Side-chain requirements for a nanobody against chorismate dehydratase

A phenylalanine at the end of a helix marks this site on chorismate dehydratase, with nonpolar side chains and several charged residues around it.

Target sequence: MYYGIEQGAIPAACRIIDGTPAELNGMLRTGDLDLSVISAIEYARHSDRYLILPDLAIGSDGPAESVLFLSRVKPSDLNGRSVHLSRDSLTSVFLVKLLLAKAFGVRPRFLPAEAATIDSLPEDVAGVLLIGDPALRARGRLPFTLDLGQGWKELTGLPFVFGVWAVRRDVYHDHREETHRLHRALLDSKRYSLAKLDEICKAVSERVGLDRDACAIYLKERLSFDLTPRHIEGLNLFFTLLEAEGELPSTPPLEFIDVV

Starting nanobody, numbered sequentially along its chain: QVQLVESGGGLVQAGGSLRLSCAASGLTFGIAMAGWFRQAPGKEREFVAAIFGDGSTDYADSVKGRFTISRDNSKNTQYLQMNSLKPEDTAVYYCAAVEVDLDTLKLGPRYWGQGTQVTVSS

Backbone model:
């Protein structure tokens, strides 16, 4: 889901580490990383530890395509039913809860599952949240599908931010100039990564069997690497709605490193 | 065909109140969101207030405590009560709504009204 790109043309040498959102969240929190992309919910839960790098995000404006809730039953029949989730705590788990509650007025029981797949979904479980390659492979295999990015866009009119780039506050305060150099290098790498879209799509298409041209359109048109004022507004609203639902104790402020 | 028709705008003195109404027609399913946005001259359209399908509400910080959104499902109408109006509240106010399809697990699209002018004189 999250991709790091190492390239030697960028002025600052840095080590970019690939991993799942849960792995990167944990490594940044424990100090195994100094700077990383983290899930929006990791920022919300630990905002006292982090500062956000401006102009960098992972999000969608409309359909996310790879973040799907699939259901055996229509939404009105979800109350009193169970749905399966990845056992890792991800931003998409909180988003599906919000969308089901606020848009559809339903609150099923959300259960972690070791292997959340269509093939392993028990008959008595009404639905499943799938992320990444499993979601792409599962499309159309249950009667009802909610794309979480599209659902958010329709409900709010705003883009959705799944992840932000963050640095620990202690690292920033002790290594301010180095952090600014890394931020500049990440912004330069963002432009470079978009230019290398064909290589990224080749890796993705080989895992999920998508056509390379369709993959390039998907990445360019669906995923967003920007953190614009509209993305910030969407992120703030997400946190506000989570607080209202009791999923956060408070709405944290969005705090950034200094702009150079 | 979905239509959203705003009413209740006008000229009001600072400190005064207005109540905006938005009547909806052509919606055949429940509403996942009903809301108000505004656009002042030379500015982008901004969020004001929303009431969601589960009845919860949300407000922009600039209007919290002064504005109240409500909905009367029997009249298919939403309302924005605006109290303690300030000159900076001057804008065109737009009604918005989002449909939900309870049979298919889909929501959207978002609909907009034509807008109603609110002018707050000092």
């Amino acid at each position: 889901m999250y991709y790091g790109i190492e390239q030697g043309a960028i002025p600052a040498a840095c080590r970019i580490i690939d991993g799942t959102p849960a792995e990167l969240n944990g490594m940044l929190r424990t100090g195994d990383l100094d700077l990383s992309v983290i899930s929006a919910i990791e920022y919300a839960r630990h905002s006292d530890r982090y500062l956000i790098l401006p102009d960098l995000a992972i999000g969608s404006d409309g359909p996310a395509e790879s973040v799907l809730f699939l259901s055996r039953v229509k939404p009105s029949d979800l109350n009193g039913r169970s749905v399966h989730l990845s056992r890792d705590s991800l931003t998409s788990v909180f988003l599906v809860k919000l969308l089901l509650a606020k848009a559809f007025g339903v609150r099923p029981r959300f259960l972690p599952a070791e292997a959340a797949t269509i093939d392993s979904l028990p008959e008595d479980v009404a639905g499943v949240l799938l992320i990444g390659d499993p979601a792409l492979r599962a499309r159309g295999r249950l009667p009802f599908t909610l794309d979480l990015g599209q659902g958010w866009k329709e409900l709010t009119g705003l883009p959705f931010v799944f992840g932000v780039w963050a640095v620990r506050r202690d690292v920033y305060h002790d290594h301010r100039e180095e952090t600014h150099r890394l931020h500049r290098a990440l912004l330069d790498s963002k432009r470079y990564s978009l230019a290398k879209l064909d290589e990224i799509c080749k890796a993705v298409s080989e895992r999920v069997g998508l056509d390379r041209d369709a993959c390039a359109i998907y990445l360019k048109e669906r995923l967003s690497f920007d953190l614009t004022p509209r993305h910030i507004e969407g992120l703030n609203l997400f946190f506000t709605l989570l607080e209202a639902e009791g999923e956060l104790p408070s709405t944290p402020p969005l705090e950034f490193i200094d702009v150079v | 065909q979905v239509q959203l028709v705003e009413s209740g705008g006008g000229l009001v003195q600072a400190g005064g109140s207005l109540r905006l109404s938005c009547a909806a027609s052509g919606l055949t399913f429940g509403i996942a969101m009903a809301g108000w946005f505004r656009q002042a001259p030379g500015k982008e359209r901004e969020f004001v207030a929303a009431i969601f399908g589960d009845g919860s509400t949300d407000y922009a910080d600039s209007v919290k405590g002064r504005f109240t959104i409500s909905r009367d499902n029997s009249k298919n109408t939403q309302y924005l009560q605006m109290n303690s109006l300030k000159p900076e509240d001057t804008a065109v106010y737009y009604c918005a709504a989002v449909e939900v399809d309870l049979d298919t697990l889909k929501l959207g699209p978002r609909y907009w009204g034509q807008g109603t002018q609110v002018t707050v004189s000092s």

That phenylalanine, target F104, initially meets V100, L102, L105 and L107 of the binder's CDR3, while CDR2 lies against target K102. All structures and outcomes here are computed, and none has been confirmed by experiment. Each candidate is made from, and compared with, the baseline, the best design up to that point. Mutations always refer to the binder.

1. For the L102G+L107V variant, we'd expect binding to be stronger than the baseline's. Binder position 102 gives up its packing on target F104, while V107 keeps the leucine's contacts with target F104, G151, E154 and L155 and adds A103. Less bulk may let CDR3 settle better, though neither mutation is tested alone. Both carry forward.

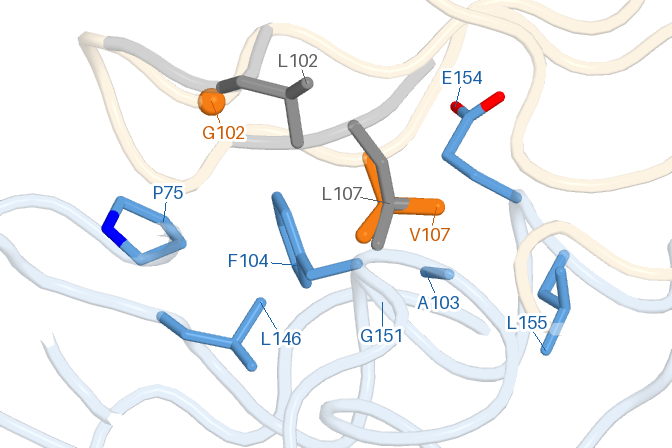
L107V and L102G near target A103, F104 and L155, with old side chains gray, new ones orange and target residues blue. The close-ups each come from a single predicted structure, whose polar contacts are dashed; the text goes by what most predictions agree on, which may be fewer bonds.

2. Against the target, S56D+V107L makes for a worse predicted binder. In CDR2, D56 turns a hydrogen bond to target K102 into a salt bridge but lies near target E245, whose like charge may offset the gain. Binder L107 also loses target L155, so either mutation could be responsible.

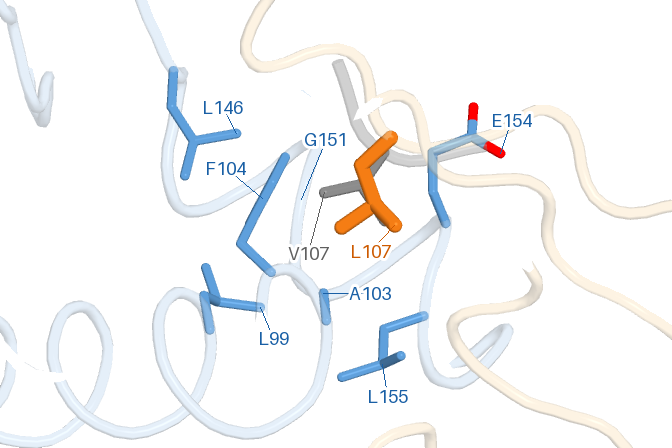
V107L beside target F104, E154 and L155.

3. With G53A installed, the nanobody is predicted to prove a superior binder. This CDR2 residue keeps its backbone hydrogen bond to target K102, and its new methyl group rests against target A103 and F104, probably filling a small nonpolar gap. The mutation joins the baseline.

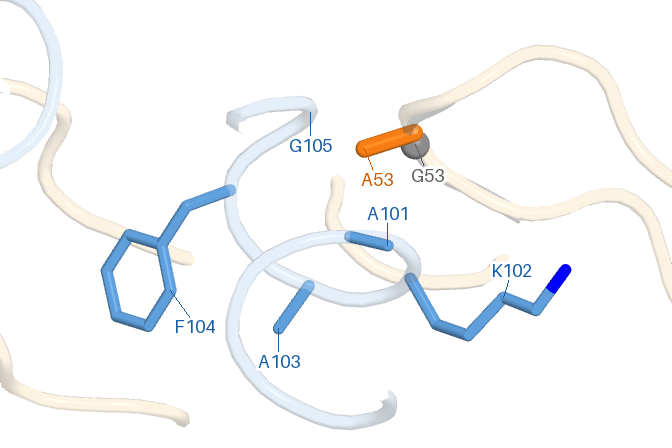
G53A beside target K102, A103 and F104.

4. For V107S, we'd expect binding to be far weaker than the baseline's. The valine sits among target A103, F104, G151, E154 and L155, whereas the serine variant cannot be placed reliably on the target. A small hydroxyl side chain presumably covers this largely nonpolar patch poorly.

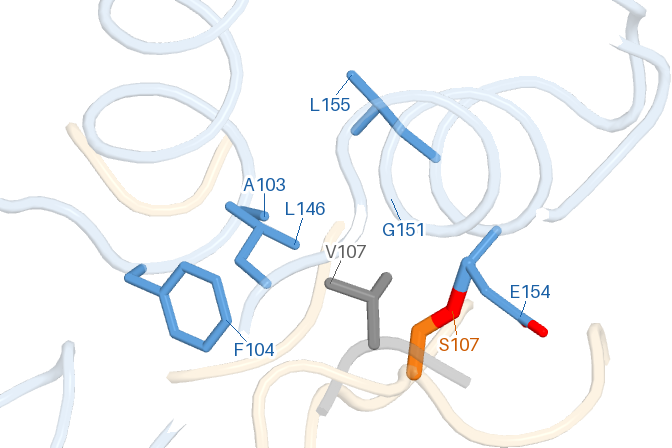
V107S with target F104, G151 and L155.

5. A53G+G102Y makes for a much worse binder in the prediction, with no dependable binding mode. Binder A53 loses the methyl that meets target A103 and F104, and a large ring replaces a glycine that grazes target K74 and P75. Candidate 1 docks with G53 and differs only at 102, which implicates the tyrosine, perhaps through crowding or an altered loop shape.

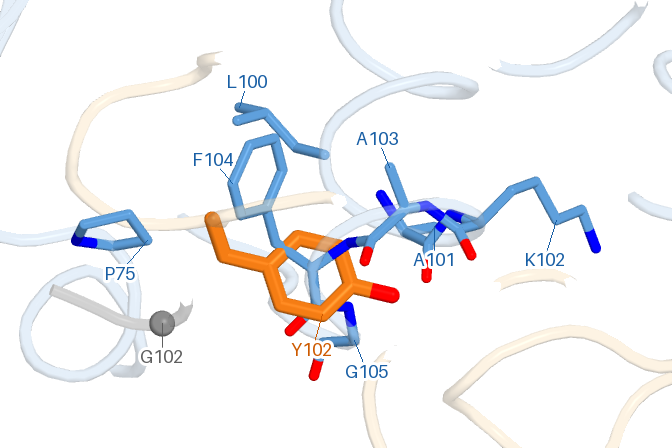
G102Y, overlaid on the baseline's pose, near target P75 and F104.

6. With T104V+R110V installed, the binder is expected to prove far inferior. Binder T104 only brushes target F144, but R110 hydrogen-bonds to the backbone of target E154 and L155, which a valine side chain cannot do. That loss is a plausible cause, although the mutations are paired and the modelled complex is too uncertain to interpret.

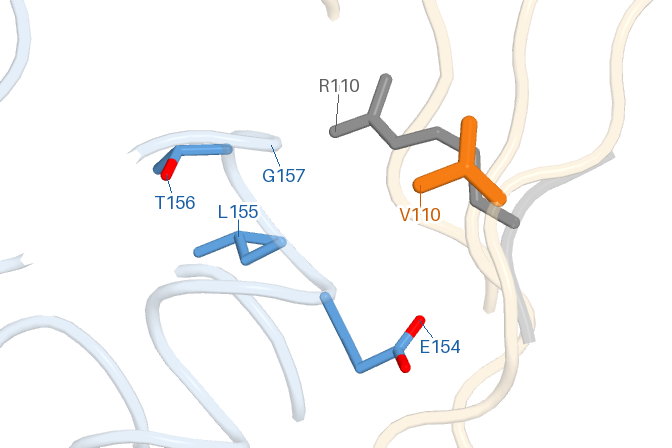
R110V, overlaid on the baseline's pose, near target E154, L155 and T156.

7. For the V100D+G108H variant, we'd expect much weaker binding than the baseline's. Binder V100 lies against target F104, while G108 skims target E154. No trustworthy arrangement emerges for the candidate. Burying a carboxylate against an aromatic ring is probably costly, though replacing the glycine may also disturb CDR3.

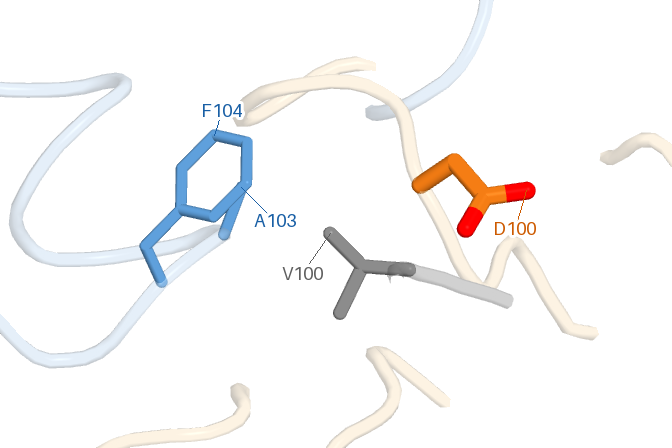
V100D, superposed on the baseline's pose, beside target A103 and F104.

8. Against the target, F52E+R110H is predicted to make for a far worse binder, again without a reliable placement. Glutamate puts a charge where the binder's ring covers target K102, L155 and L241, and histidine may be too short to reproduce the arginine's hydrogen bonds to the target backbone. Their effects cannot be separated.

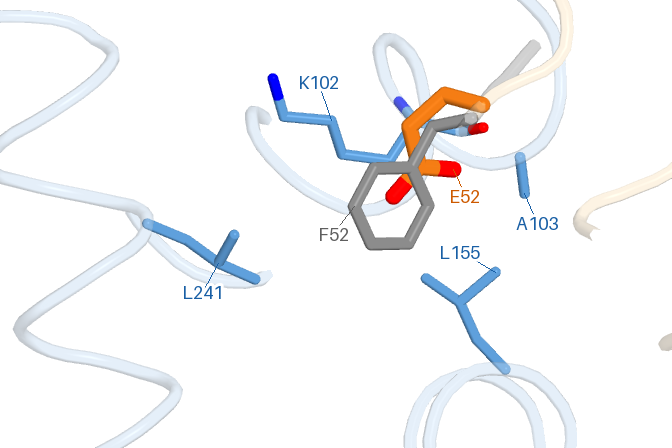
F52E, superposed on the baseline's pose, among target K102, L155 and L241.

9. With V98I+L105T installed, the modelled binder proves markedly inferior. Binder I98 keeps target L155 but loses E154. T105 gains a hydrogen bond to the backbone of target T145 while surrendering target F69, F104 and L146. One polar bond probably cannot repay so much nonpolar packing, though V98I may share the blame.

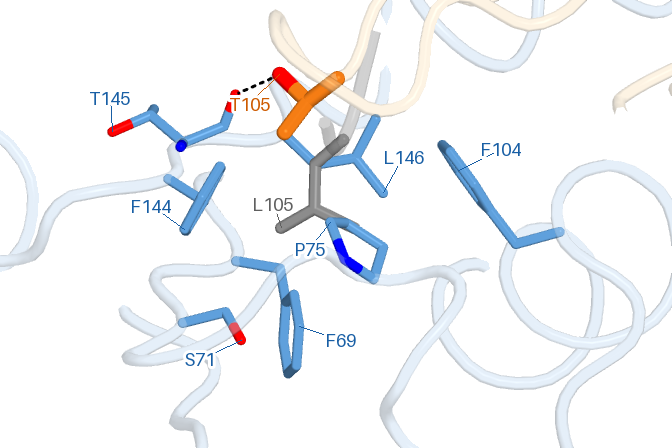
L105T among target F69, F104, T145 and L146.

10. For D58N+L105F, we'd expect binding to be stronger than the baseline's. Binder D58 scarcely reaches target L237 and T240, whereas neutral N58 settles against target L241. F105 keeps most of the leucine's partners, dropping target T145 and adding S71, K74 and L78. Either removing a charge near nonpolar surface or filling the pocket further could help. Both mutations carry forward.

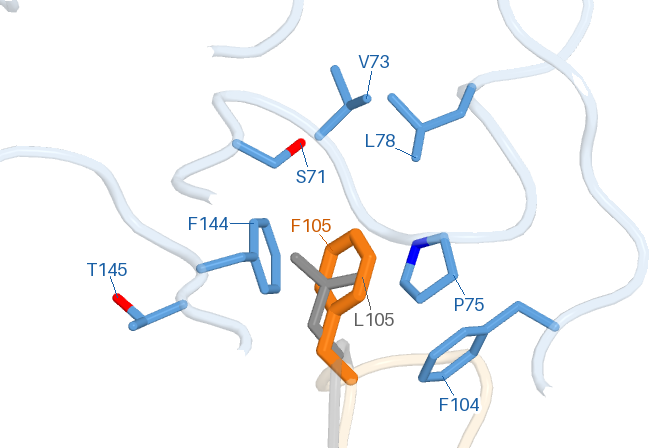
L105F among target S71, P75, L78, F104 and F144.

11. V98F makes for a far worse predicted binder. The valine nestles against target E154 and L155, but the phenylalanine finds no lasting contact. Other contacts shift, with binder A32 leaving target A103 and binder M33 meeting target L155, which suggests that the ring does not fit and the loops rearrange.

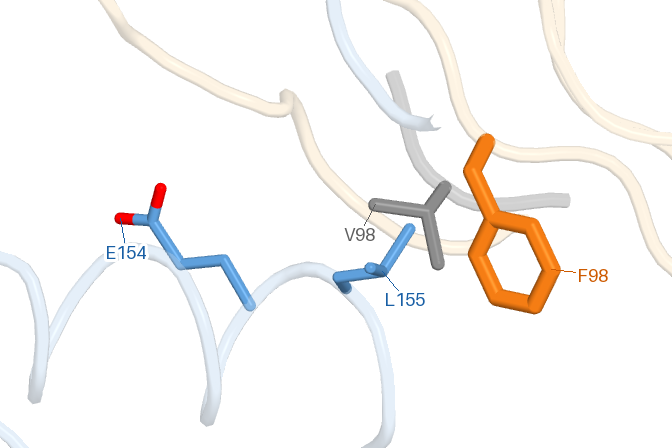
V98F near target E154 and L155.

12. With F105L+V107L installed, the binder is expected to prove roughly equivalent. Binder L105 releases target S71, K74 and L78 but retains F69, F104 and F144, and binder L107 trades target F104 for A103. Unless the effects cancel, leucine seems adequate at both positions. The baseline stands.

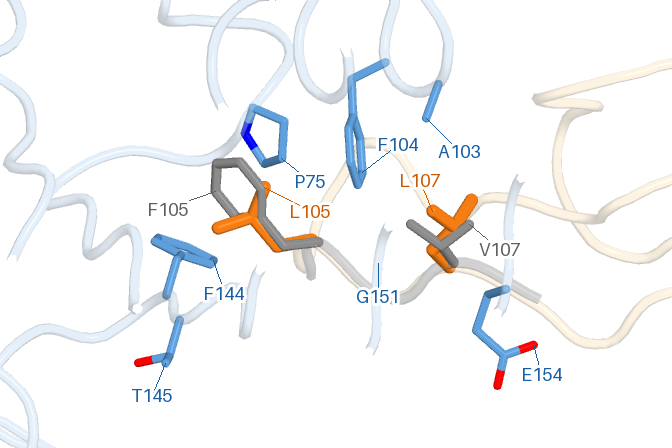
F105L and V107L near target P75, F104, F144 and E154.

13. For the V98P variant, we'd expect binding to fall far below the baseline's. Proline fails to hold the valine's contacts with target E154 and L155. Binder A32 and A53 also leave target A103, and binder F52 leaves target L241. New CDR3 backbone hydrogen bonds to target E154 apparently cannot compensate for what may be a distorted loop base.

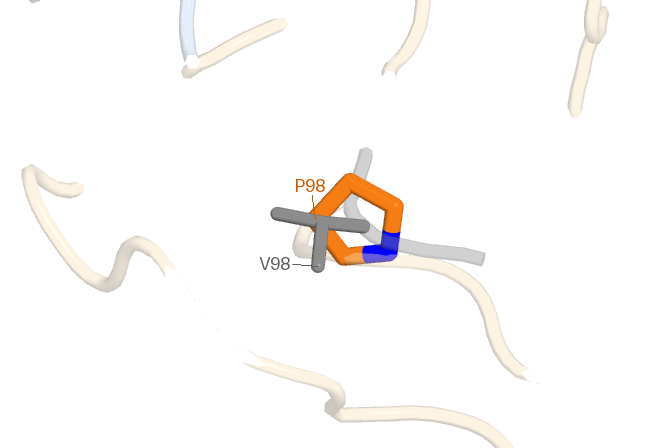
V98P, with the earlier binder overlaid on the new pose and no target residue near enough to draw.

14. Against the target, T104S+F105L makes for an essentially unchanged binder in the prediction, and is not retained. Binder residue 104 stays at the fringe, near target P75 and F144, while L105 again contacts the pocket's aromatic residues. This second neutral return to leucine hints that D58N contributes to candidate 10's gain.

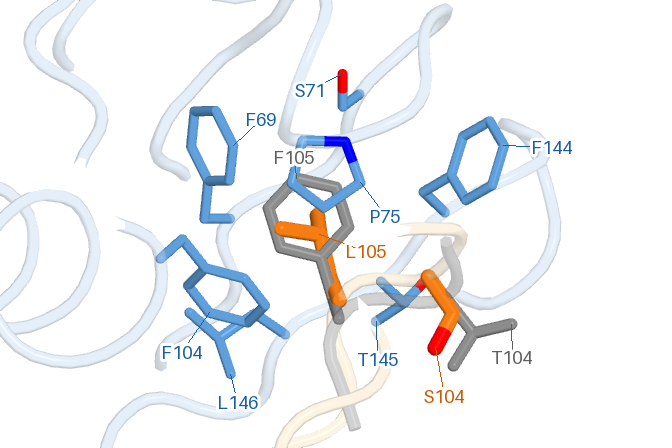
F105L and T104S near target F69, P75, F104 and F144.

15. With S56G+V100I installed, the binder is predicted to prove inferior. Glycine removes the serine's hydrogen bond to target K102, while isoleucine keeps target F104 and adds A103. The missing bond is the more evident explanation, although extra bulk at binder position 100 may contribute.

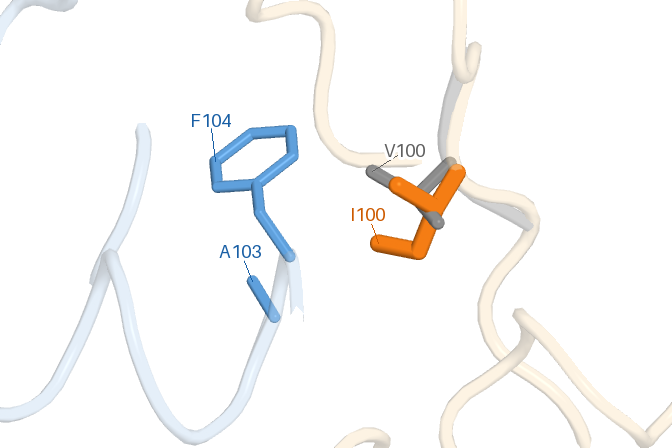
V100I beside target A103 and F104.

16. For T104D, we'd expect binding on par with the baseline's. Like threonine, aspartate makes only glancing contact with target P75 and F144, so its charge probably remains in solvent. The baseline is kept.

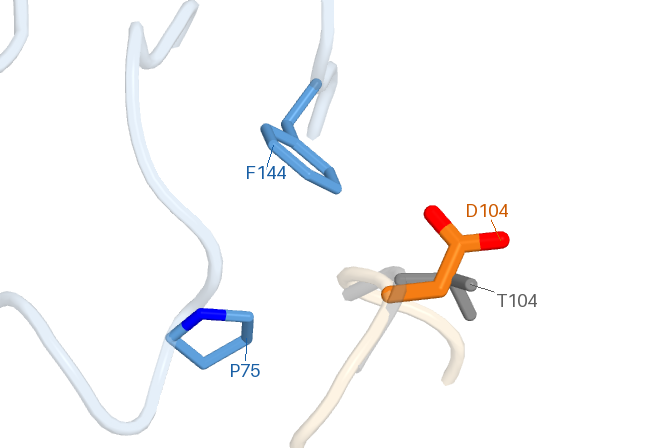
T104D near target P75 and F144.

The best design overall is candidate 10, which carries G53A+D58N+L102G+L105F+L107V. Its interface is modelled with confidence, and it is predicted to bind far better than the starting nanobody.

Final sequence: QVQLVESGGGLVQAGGSLRLSCAASGLTFGIAMAGWFRQAPGKEREFVAAIFADGSTNYADSVKGRFTISRDNSKNTQYLQMNSLKPEDTAVYYCAAVEVDGDTFKVGPRYWGQGTQVTVSS

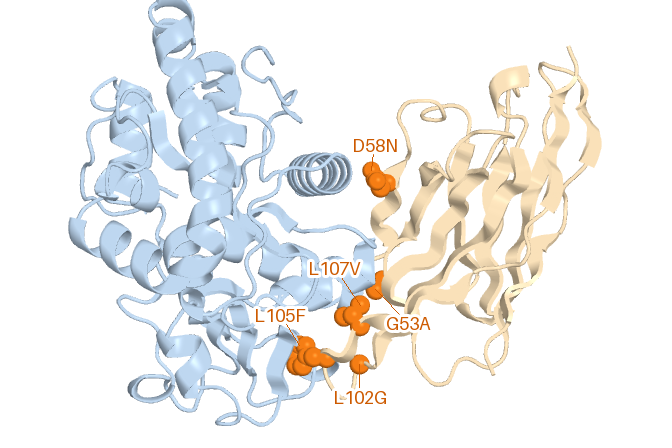
The final complex, with the target pale blue, the binder pale orange and side chains that differ from the start as orange spheres.

The predictions favor a binder that surrounds target F104 and L155 with well-fitted nonpolar side chains: alanine at 53, valine at 98 and 100, phenylalanine or leucine at 105, and valine, or possibly leucine, at 107. Binder F52 and a neutral N58 cover target L241, and glycine appears to suit position 102, although these preferences rest largely on paired mutations.

Around that core, the favored design keeps hydrogen bonds from binder S56 to target K102 and from binder R110 to the backbone of target L155. It also keeps salt bridges, never varied here, from binder D54 to target K102 and R107 and from binder D103 to target K74. Binder position 104 accepts threonine, serine or aspartate. The predictions argue most directly against phenylalanine or proline at binder position 98, tyrosine at 102 and serine at 107, and more tentatively against acidic residues at 52 or 100, threonine at 105, and replacing S56 or R110.